Researcher: The target is a MaoC family dehydratase from Thermotogota, with this sequence: MDFSDIGIGMINRQTFFVSEERVRAFAELTGDMNPVHLDEEFAKSTQFGRRIAHGMLVSSFISKVLGRDFPGDGTIYVAQKVRFRRPVFIGDTVVVEVEVTEKNEEKRRLILRTDVINESGEKVIIGEAEVMKP

The starting binder is a nanobody: ELQLVESGGGLVQAGGSLTVSCAASGRLENAPAAGWSRQAPGKERELVAGIFGSGDIYYADTVKGRFTISRDNAKNTLYLQMNSLKPEDTAMYYCAALVVLSSGGVTKYWGQGTQVTVSG

Predicted complex (target, then binder):
Amino acid sequence: MDFSDIGIGMINRQTFFVSEERVRAFAELTGDMNPVHLDEEFAKSTQFGRRIAHGMLVSSFISKVLGRDFPGDGTIYVAQKVRFRRPVFIGDTVVVEVEVTEKNEEKRRLILRTDVINESGEKVIIGEAEVMKP
Amino acid sequence: ELQLVESGGGLVQAGGSLTVSCAASGRLENAPAAGWSRQAPGKERELVAGIFGSGDIYYADTVKGRFTISRDNAKNTLYLQMNSLKPEDTAMYYCAALVVLSSGGVTKYWGQGTQVTVSG
């Protein structure tokens, strides 16, 4: 999608399944082996009661959406803010929702609202990205 | 408001194949996630296969390499091709679709299920 085709208020939504395989792969890749993500018995004793996905794994789905789906290939990530509002459990399906809120024609930059929403419709991550579309 | 109707279940011998289908009453393309779950007697419902996002596909470890999910948006139909069936695959198979509402809310719709029985 060309920069000239992108308008304020445009929305893109993509879904992701938070599988055990993804959580284990992220832990192995990053070294974040916190047992709250990997050990069911440990997680039972926490406030969550079950294993939860890494907040940063779930946030990484935002990067895939921006880089491959909308604005898509060639998009350069400039900044990302996230706030974790609710846990995401292994076995959850989440929706990444991005919306263009600002467009700078001269600098070819976009500001996007980047939220992640669970199956109950609750925002588990709220955030904002700045990207450049060359 | 989305209605999902499964069909194609039945009795099949171990090692056999079966395809189950899920017809949608509305536009399946408006469902950013669609998939098949199964529930055996006395067990919890589990996601078996799903199509997510821009083509992201999930399979449970127990069915990888044996099951294939596909979606035909023109026919509003979701398919699950099941090969090399095992008695452990015996279950009620449910079609589901996740829909994002205009308010940003999310709702999941389920079909009534189709029984698959694998004798062995």
């Amino acid at each position: 999608m060309d920069f000239s085709d992108i308008g304020i208020g445009m929305i893109n939504r993509q879904t992701f399944f938070v599988s055990e395989e993804r959580v284990r792969a992220f832990a192995e890749l990053t070294g974040d082996m916190n047992p709250v993500h990997l050990d069911e018995e440990f997680a039972k004793s926490t406030q969550f009661g079950r294993r939860i996905a890494h907040g940063m794994l779930v946030s990484s789905f935002i990067s895939k959406v921006l880089g491959r789906d909308f604005p898509g290939d060639g998009t350069i990530y400039v900044a990302q803010k996230v706030r974790f509002r609710r846990p995401v459990f292994i076995g959850d399906t989440v929706v990444v929702e991005v919306e263009v809120t600002e467009k700078n024609e001269e600098k070819r930059r976009l500001i996007l609202r980047t939220d992640v929403i669970n199956e109950s419709g609750e925002k588990v991550i709220i955030g904002e990205a700045e990207v450049m579309k060359p | 408001e989305l209605q999902l109707v499964e069909s194609g279940g039945g009795l099949v011998q171990a090692g056999g194949s079966l395809t189950v289908s899920c017809a949608a009453s509305g536009r399946l393309e408006n469902a950013p996630a669609a998939g098949w779950s199964r529930q055996a007697p006395g067990k919890e419902r589990e996601l078996v296969a799903g199509i997510f996002g821009s083509g992201d596909i999930y399979y449970a470890d127990t069915v990888k390499g044996r099951f294939t999910i596909s979606r035909d948006n023109a026919k509003n139909t979701l398919y699950l091709q099941m090969n090399s069936l095992k008695p452990e695959d015996t279950a009620m198979y449910y079609c589901a679709a996740l829909v994002v509402l205009s308010s940003g809310g999310v709702t999941k719709y389920w079909g009534q299920g189709t029984q698959v029985t694998v004798s062995g």

Where does it sit?

Modeller: On a patch of target strands that includes Arg13 to Phe17, Thr93 and Val95, bordered by charged helix and loop residues. The binder's CDR1 meets Thr15, CDR2 lies along Gln14 to Phe17 and reaches Arg22, and CDR3 covers the area around Val95 and Glu119. Numbering is sequential along each chain and follows no antibody scheme. The structures and binding effects here may be plausible, but all are computed and none is measured.

Researcher: What happens with F52Y in CDR2 together with K108H in CDR3?

Modeller: That mutant is a large predicted loss against the start. Binder Phe52 originally rests against target Thr15, Phe17 and Thr93, while binder Lys108 forms a salt bridge with target Glu119. An added hydroxyl may crowd the ring's seat, and histidine is shorter than lysine and mostly uncharged. The mutant has no reliable placement, though, and the two effects cannot be separated.

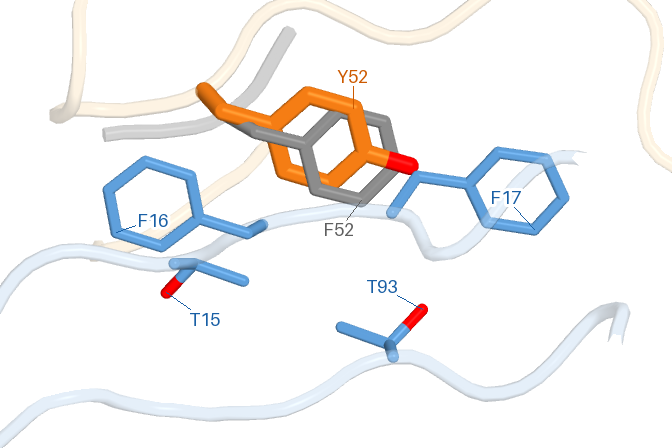
F52Y beside target Thr15, Phe16, Phe17 and Thr93, with the old side chain gray, the new one orange and target residues blue. Each close-up shows one of several predicted models, with close polar atoms joined by dashes; some don't hold up in repeat predictions, and the text doesn't count them.

Researcher: How about D56T, in CDR2?

Modeller: It is expected to hurt badly. Binder Asp56 pairs its negative charge with target Arg22. The mutant's position on the target is uncertain, but neutral threonine cannot make that salt bridge, which is the likely cost.

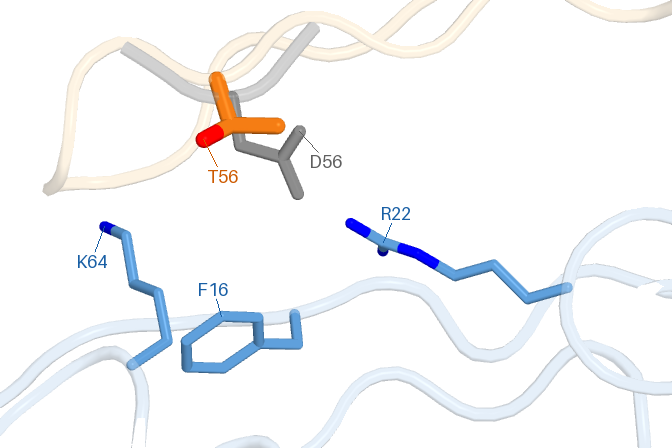
D56T laid onto the earlier design's pose, with target Phe16, Arg22 and Lys64.

Researcher: And A33Y in CDR1 with Y58W in CDR2?

Modeller: The predicted effect is strongly negative. In the start, binder Ala33 touches target Thr15, and binder Tyr58 lies against target Phe17 and Ser19. Both changes add bulk where the surfaces already meet, so crowding is possible, although no dependable complex emerges to show it.

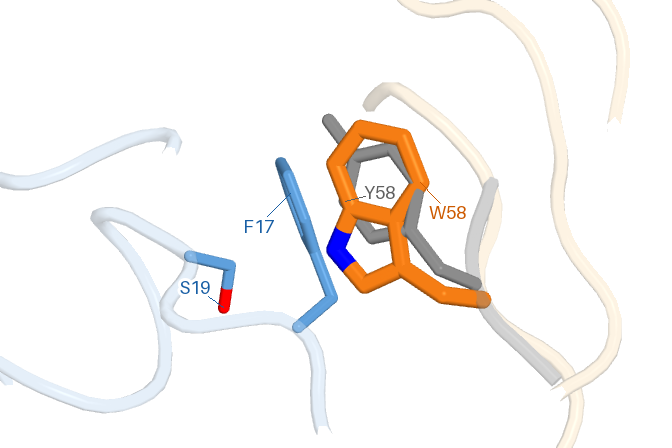
Y58W laid onto the earlier design's pose, with target Phe17 and Ser19.

Researcher: What does A33Y do alone?

Modeller: It brings a large predicted loss by itself, again without a settled binding position. A tyrosine ring probably cannot fit where alanine's methyl group meets target Thr15. This could account for the previous result, so the effect of Y58W remains unknown.

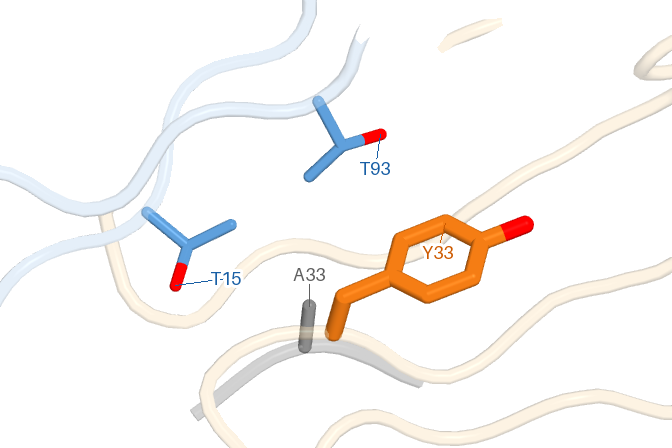
A33Y with target Thr15 and Thr93.

Researcher: What about D56G?

Modeller: The predicted effect is sharply negative, and where this mutant would bind is unclear. Glycine removes the side chain that pairs with target Arg22, and may also loosen the loop. Threonine and glycine differ greatly in shape yet fare alike, which points to the missing negative charge as the shared cause.

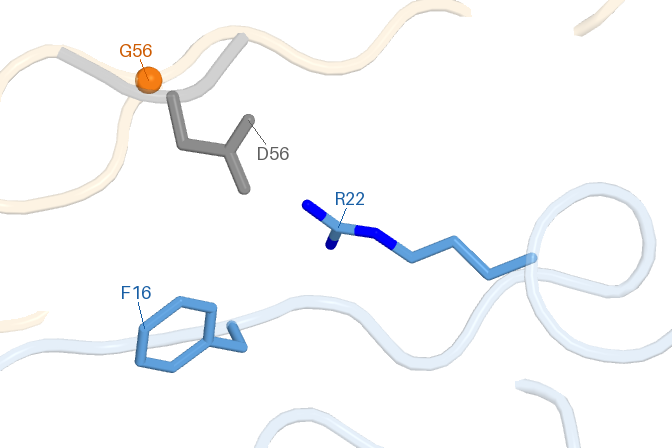
D56G laid onto the earlier design's pose, with target Phe16 and Arg22.

Researcher: Suppose A33Y comes with V106L in CDR3?

Modeller: That pair is also expected to hurt greatly, so the start remains the best design so far. Binder Val106 starts against target Glu119 and Gly121, but where the leucine would sit is unclear because the mutant cannot be placed reliably. Since A33Y is so costly alone, this says little about V106L.

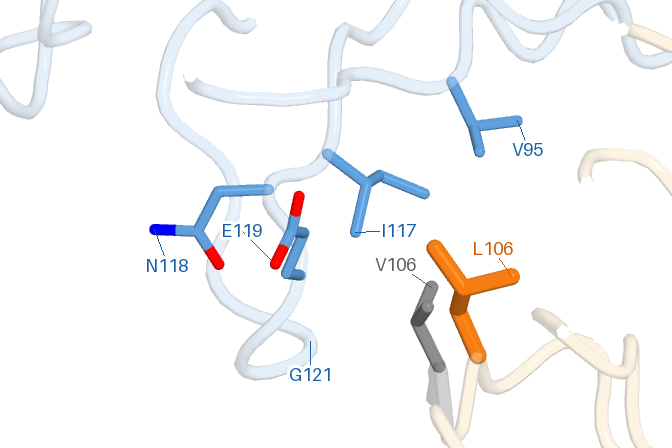
V106L with target Val95, Ile117, Asn118, Glu119 and Gly121.

Researcher: How does P32L in CDR1 fare?

Modeller: It is a large predicted gain, and this mutant becomes the best design so far. Binder Pro32 touches target Thr15 and hydrogen bonds to it through the backbone. Leucine keeps that bond while its side chain reaches target Arg13 and Val95. Valine and the hydrocarbon stem of arginine offer a nonpolar surface, and covering it probably explains the benefit, though releasing proline's constraint on the backbone could contribute.

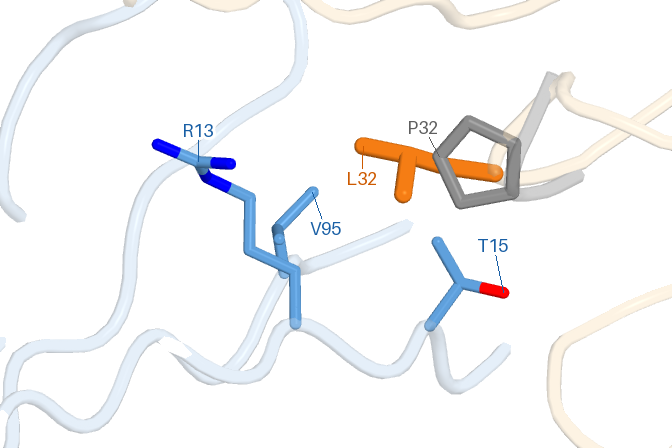
P32L with target Arg13, Thr15 and Val95.

Researcher: Starting from that design, what do L32G and G53R do together?

Modeller: They are expected to hurt. Gly32 keeps the backbone bond to target Thr15 but gives up leucine's contacts with Arg13 and Val95. In CDR2, Arg53 retains glycine's backbone bond to Thr15 and leans on target Gln14. The neighbours adjust too: binder Ala33 leaves Thr15, and binder Ser54 trades its side-chain bond to target Lys64 for a backbone one while picking up Thr15 and Phe16. Losing the leucine is a plausible cause, but either change could be responsible.

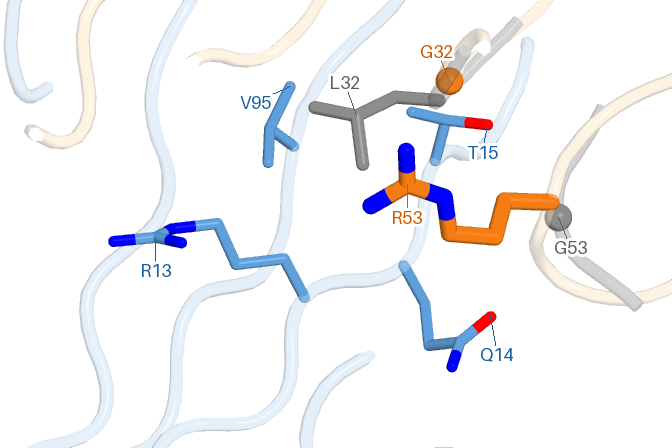
G53R and L32G with target Arg13, Gln14, Thr15 and Val95.

Researcher: And L98K, in CDR3?

Modeller: A large predicted loss follows. In the best design so far, binder Leu98 rests against target Glu119, whereas the lysine lies against Thr93. The salt bridge from binder Lys108 to Glu119 disappears, and binder Leu32 exchanges its contact with target Val95 for one with Thr15. A positive charge might look attractive near a glutamate, but this one forms no salt bridge and seems to disturb the contacts around it.

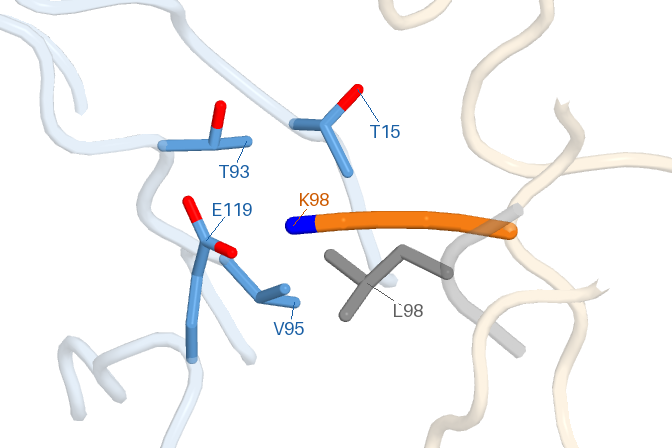
L98K with target Thr15, Thr93, Val95 and Glu119.

Researcher: What is the effect of F52Q?

Modeller: It is expected to hurt severely. Glutamine makes a hydrogen bond to the backbone of target Thr15, but the ring's packing across Thr15, Phe17 and Thr93 is gone. Binder Gly53 also loses a backbone bond to Thr15, and binder Ser54 its bond to target Lys64, although binder Leu98 now reaches Val95. This patch appears to need a broad nonpolar face, for which a flexible amide is a poor substitute.

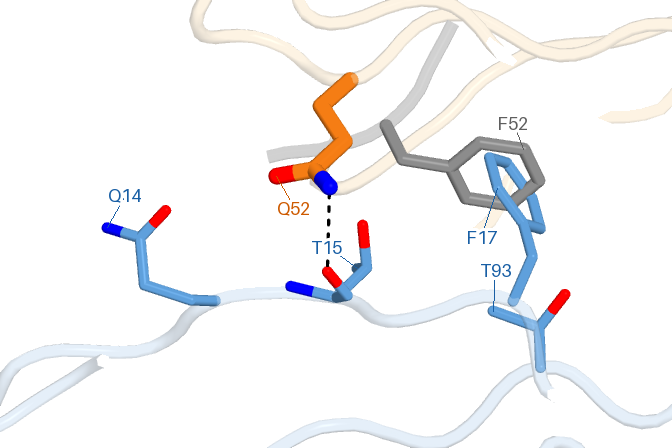
F52Q with target Gln14, Thr15, Phe17 and Thr93.

Researcher: What about A34V, in CDR1?

Modeller: The predicted effect is positive, so Val34 joins Leu32 in the best design so far. Neither alanine nor valine makes a lasting contact with the target here, so the contacts do not explain the result. The larger side chain might steady the loop from within the nanobody, but that is conjecture.

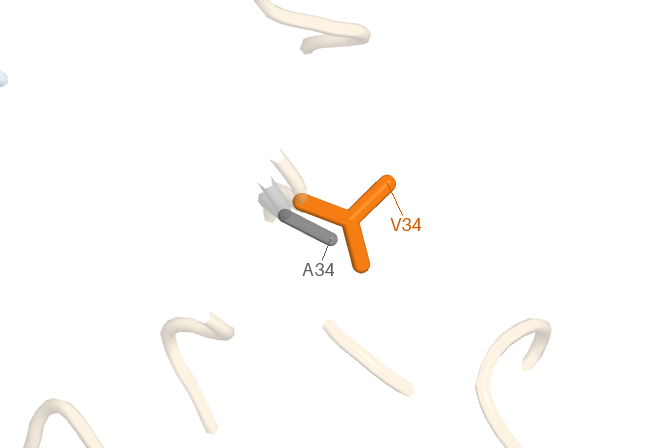
A34V, with no target residue close enough to be drawn.

Researcher: Suppose N30D in CDR1 is combined with V106L?

Modeller: That pair is expected to help, and both changes are carried forward. Before the change, binder Val106 only grazes target Val95 and the stretch from Asn118 to Gly121. The longer leucine settles against Val95, a good nonpolar match. Binder Leu32 also gains contact with Thr15, while binder Leu98 and Lys108 stop packing against Glu119 and binder Val100 eases away from Arg13. Position 30 has no persistent target contact as either residue. Leucine therefore offers the more visible explanation, but a contribution from aspartate cannot be excluded.

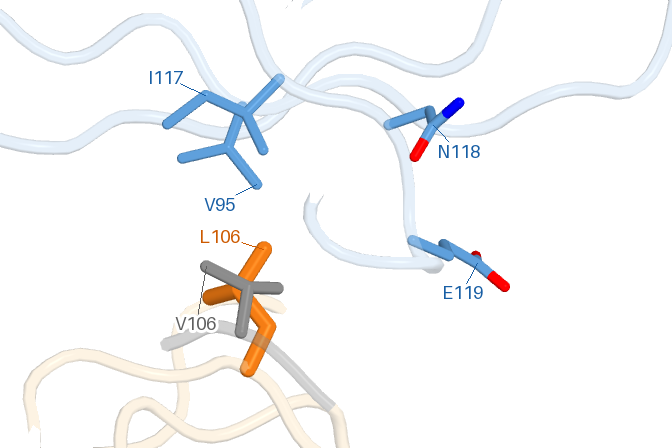
V106L with target Val95, Ile117, Asn118 and Glu119.

Researcher: How does G53H do on that background?

Modeller: The predicted effect is strongly negative. Binder Gly53 bonds backbone to backbone with target Thr15, much as neighbouring strands do. Histidine keeps another backbone bond to Thr15 and adds a bond to the backbone of target Arg13, but that strand-like pairing is lost. Binder Phe52 also leaves Thr93, and binder Ser54 loses its bonds to target Lys64 and Asp69. Binder Val100 and Lys108 regain their packing against Arg13 and Glu119, apparently without compensating. Making room for the side chain probably shifts CDR2 out of its close fit.

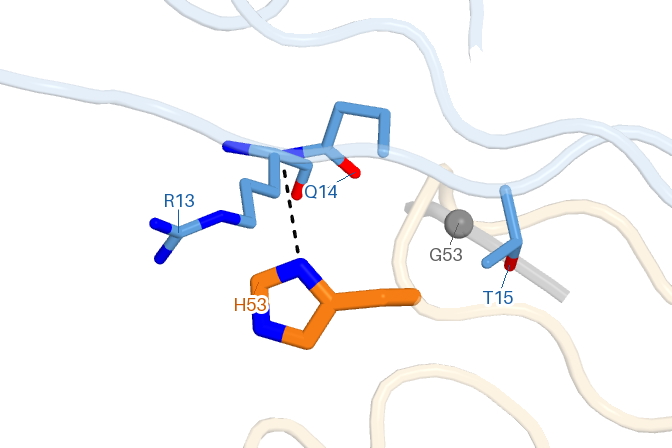
G53H with target Arg13, Gln14 and Thr15.

Researcher: And G53S together with S54N?

Modeller: This mutant is a large predicted loss. Ser53 hydrogen bonds to target Gln14 and Thr15, but lacks glycine's direct link between the two backbones. Binder Ser54 uses its hydroxyl to bond with target Gln14, Lys64 and Asp69. Asn54 instead meets Gln14 and Lys64 through its backbone, bonds to the backbone of Thr15 and lies against Thr15 and Phe16, leaving Asp69 behind. Binder Val100 and Lys108 again recover their packing. The new polar contacts seem not to replace the original geometry, though the cost cannot be divided between the changes.

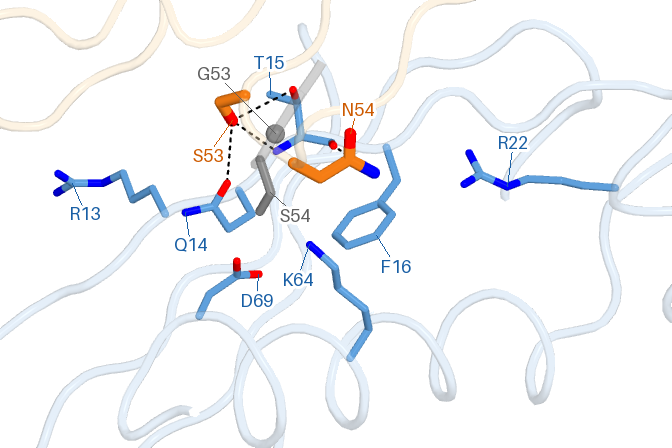
S54N and G53S with target Arg13, Gln14, Thr15, Phe16, Arg22, Lys64 and Asp69.

Researcher: What if G53S is paired with D56K?

Modeller: That is expected to hurt greatly, and no trustworthy arrangement of the complex emerges. Lysine puts a positive charge where Asp56 pairs with target Arg22, so attraction probably turns into repulsion. That agrees with the other replacements of Asp56, although serine may also disturb the backbone pairing between binder Gly53 and target Thr15.

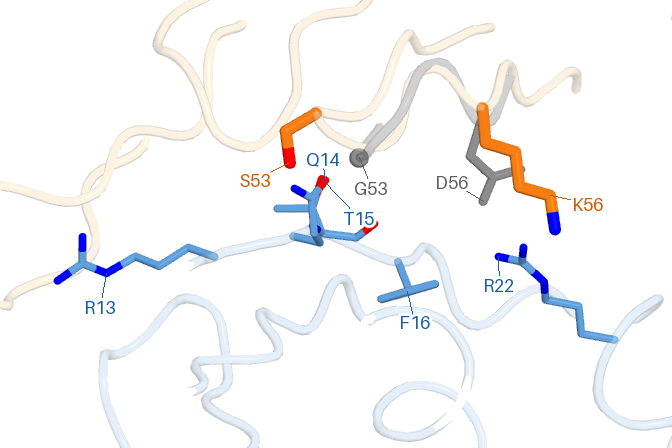
G53S and D56K laid onto the earlier design's pose, with target Arg13, Gln14, Thr15, Phe16 and Arg22.

Researcher: How about A33S with G53S?

Modeller: The result is a predicted loss. Binder Ala33 sits against target Thr15, whereas the more polar serine only brushes it. Ser53 again bonds to Gln14 and Thr15 without glycine's strand-like pairing. Binder Ser54 moves onto the backbone of Thr15 and against Phe16, giving up its side-chain bonds to target Gln14, Lys64 and Asp69. Neither change is isolated, but every mutant that replaces Gly53 fares worse, which suggests that glycine suits this spot.

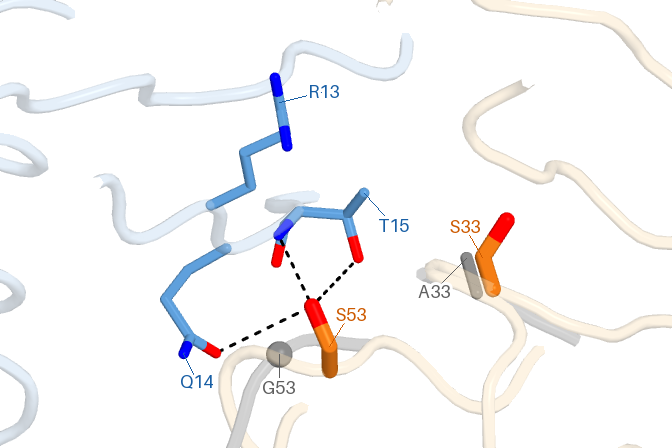
G53S and A33S with target Arg13, Gln14 and Thr15.

Researcher: What does V100G in CDR3 do?

Modeller: Its predicted effect is about neutral, so the best design so far keeps valine. Binder Val100 only skims target Arg13 in that design, and glycine makes no consistent contact. Binder Leu32 also stops packing against Thr15, at no evident cost. The valine probably contributes little to this interface.

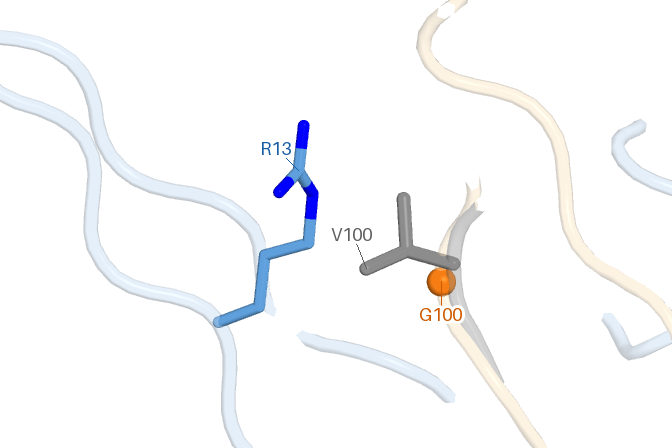
V100G with target Arg13.

Researcher: Which design is best overall?

Modeller: The one carrying N30D, P32L, A34V and V106L. It is a large predicted gain over the start, with a confidently modelled interface, and has this sequence: ELQLVESGGGLVQAGGSLTVSCAASGRLEDALAVGWSRQAPGKERELVAGIFGSGDIYYADTVKGRFTISRDNAKNTLYLQMNSLKPEDTAMYYCAALVVLSSGGLTKYWGQGTQVTVSG

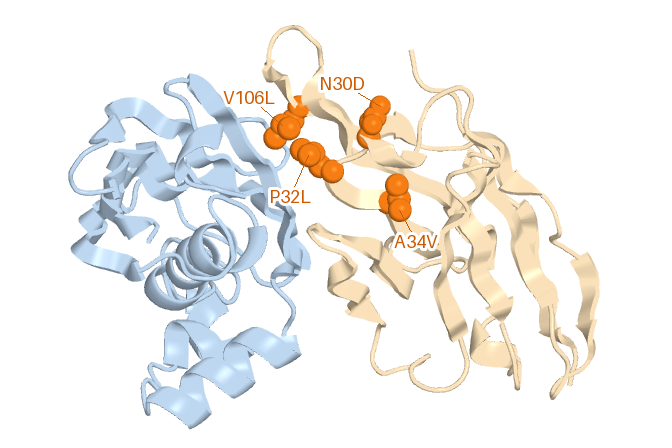
The whole final complex, with the target pale blue, the binder pale orange and the side chains that differ from the start as orange spheres.

Researcher: So what does this target want from a binder?

Modeller: The predictions favor a close fit along the target strand around Thr15. On the binder, that means a small Ala33, a nonpolar Phe52 ring across target Thr15, Phe17 and Thr93, and Gly53 for backbone pairing, with the Ser54 hydroxyl reaching target Gln14, Lys64 and Asp69. They favor a negative charge at binder position 56, opposite target Arg22, and leucine at 32 over target Arg13 and Val95. Binder Leu106 also covers Val95 and is favored together with Asp30, while Val34 is expected to help without a steady target contact.

Binder Leu47 and Tyr58 rest against target Phe17, and binder Lys64 and Lys108 form salt bridges with target Glu21 and Glu119 respectively, but no mutant isolates their value. Binder position 100 appears able to do without a side chain. The predictions argue against a bulky ring at 33, a polar replacement at 52, a side chain at 53, a lysine at 98, and removing or reversing the charge at 56.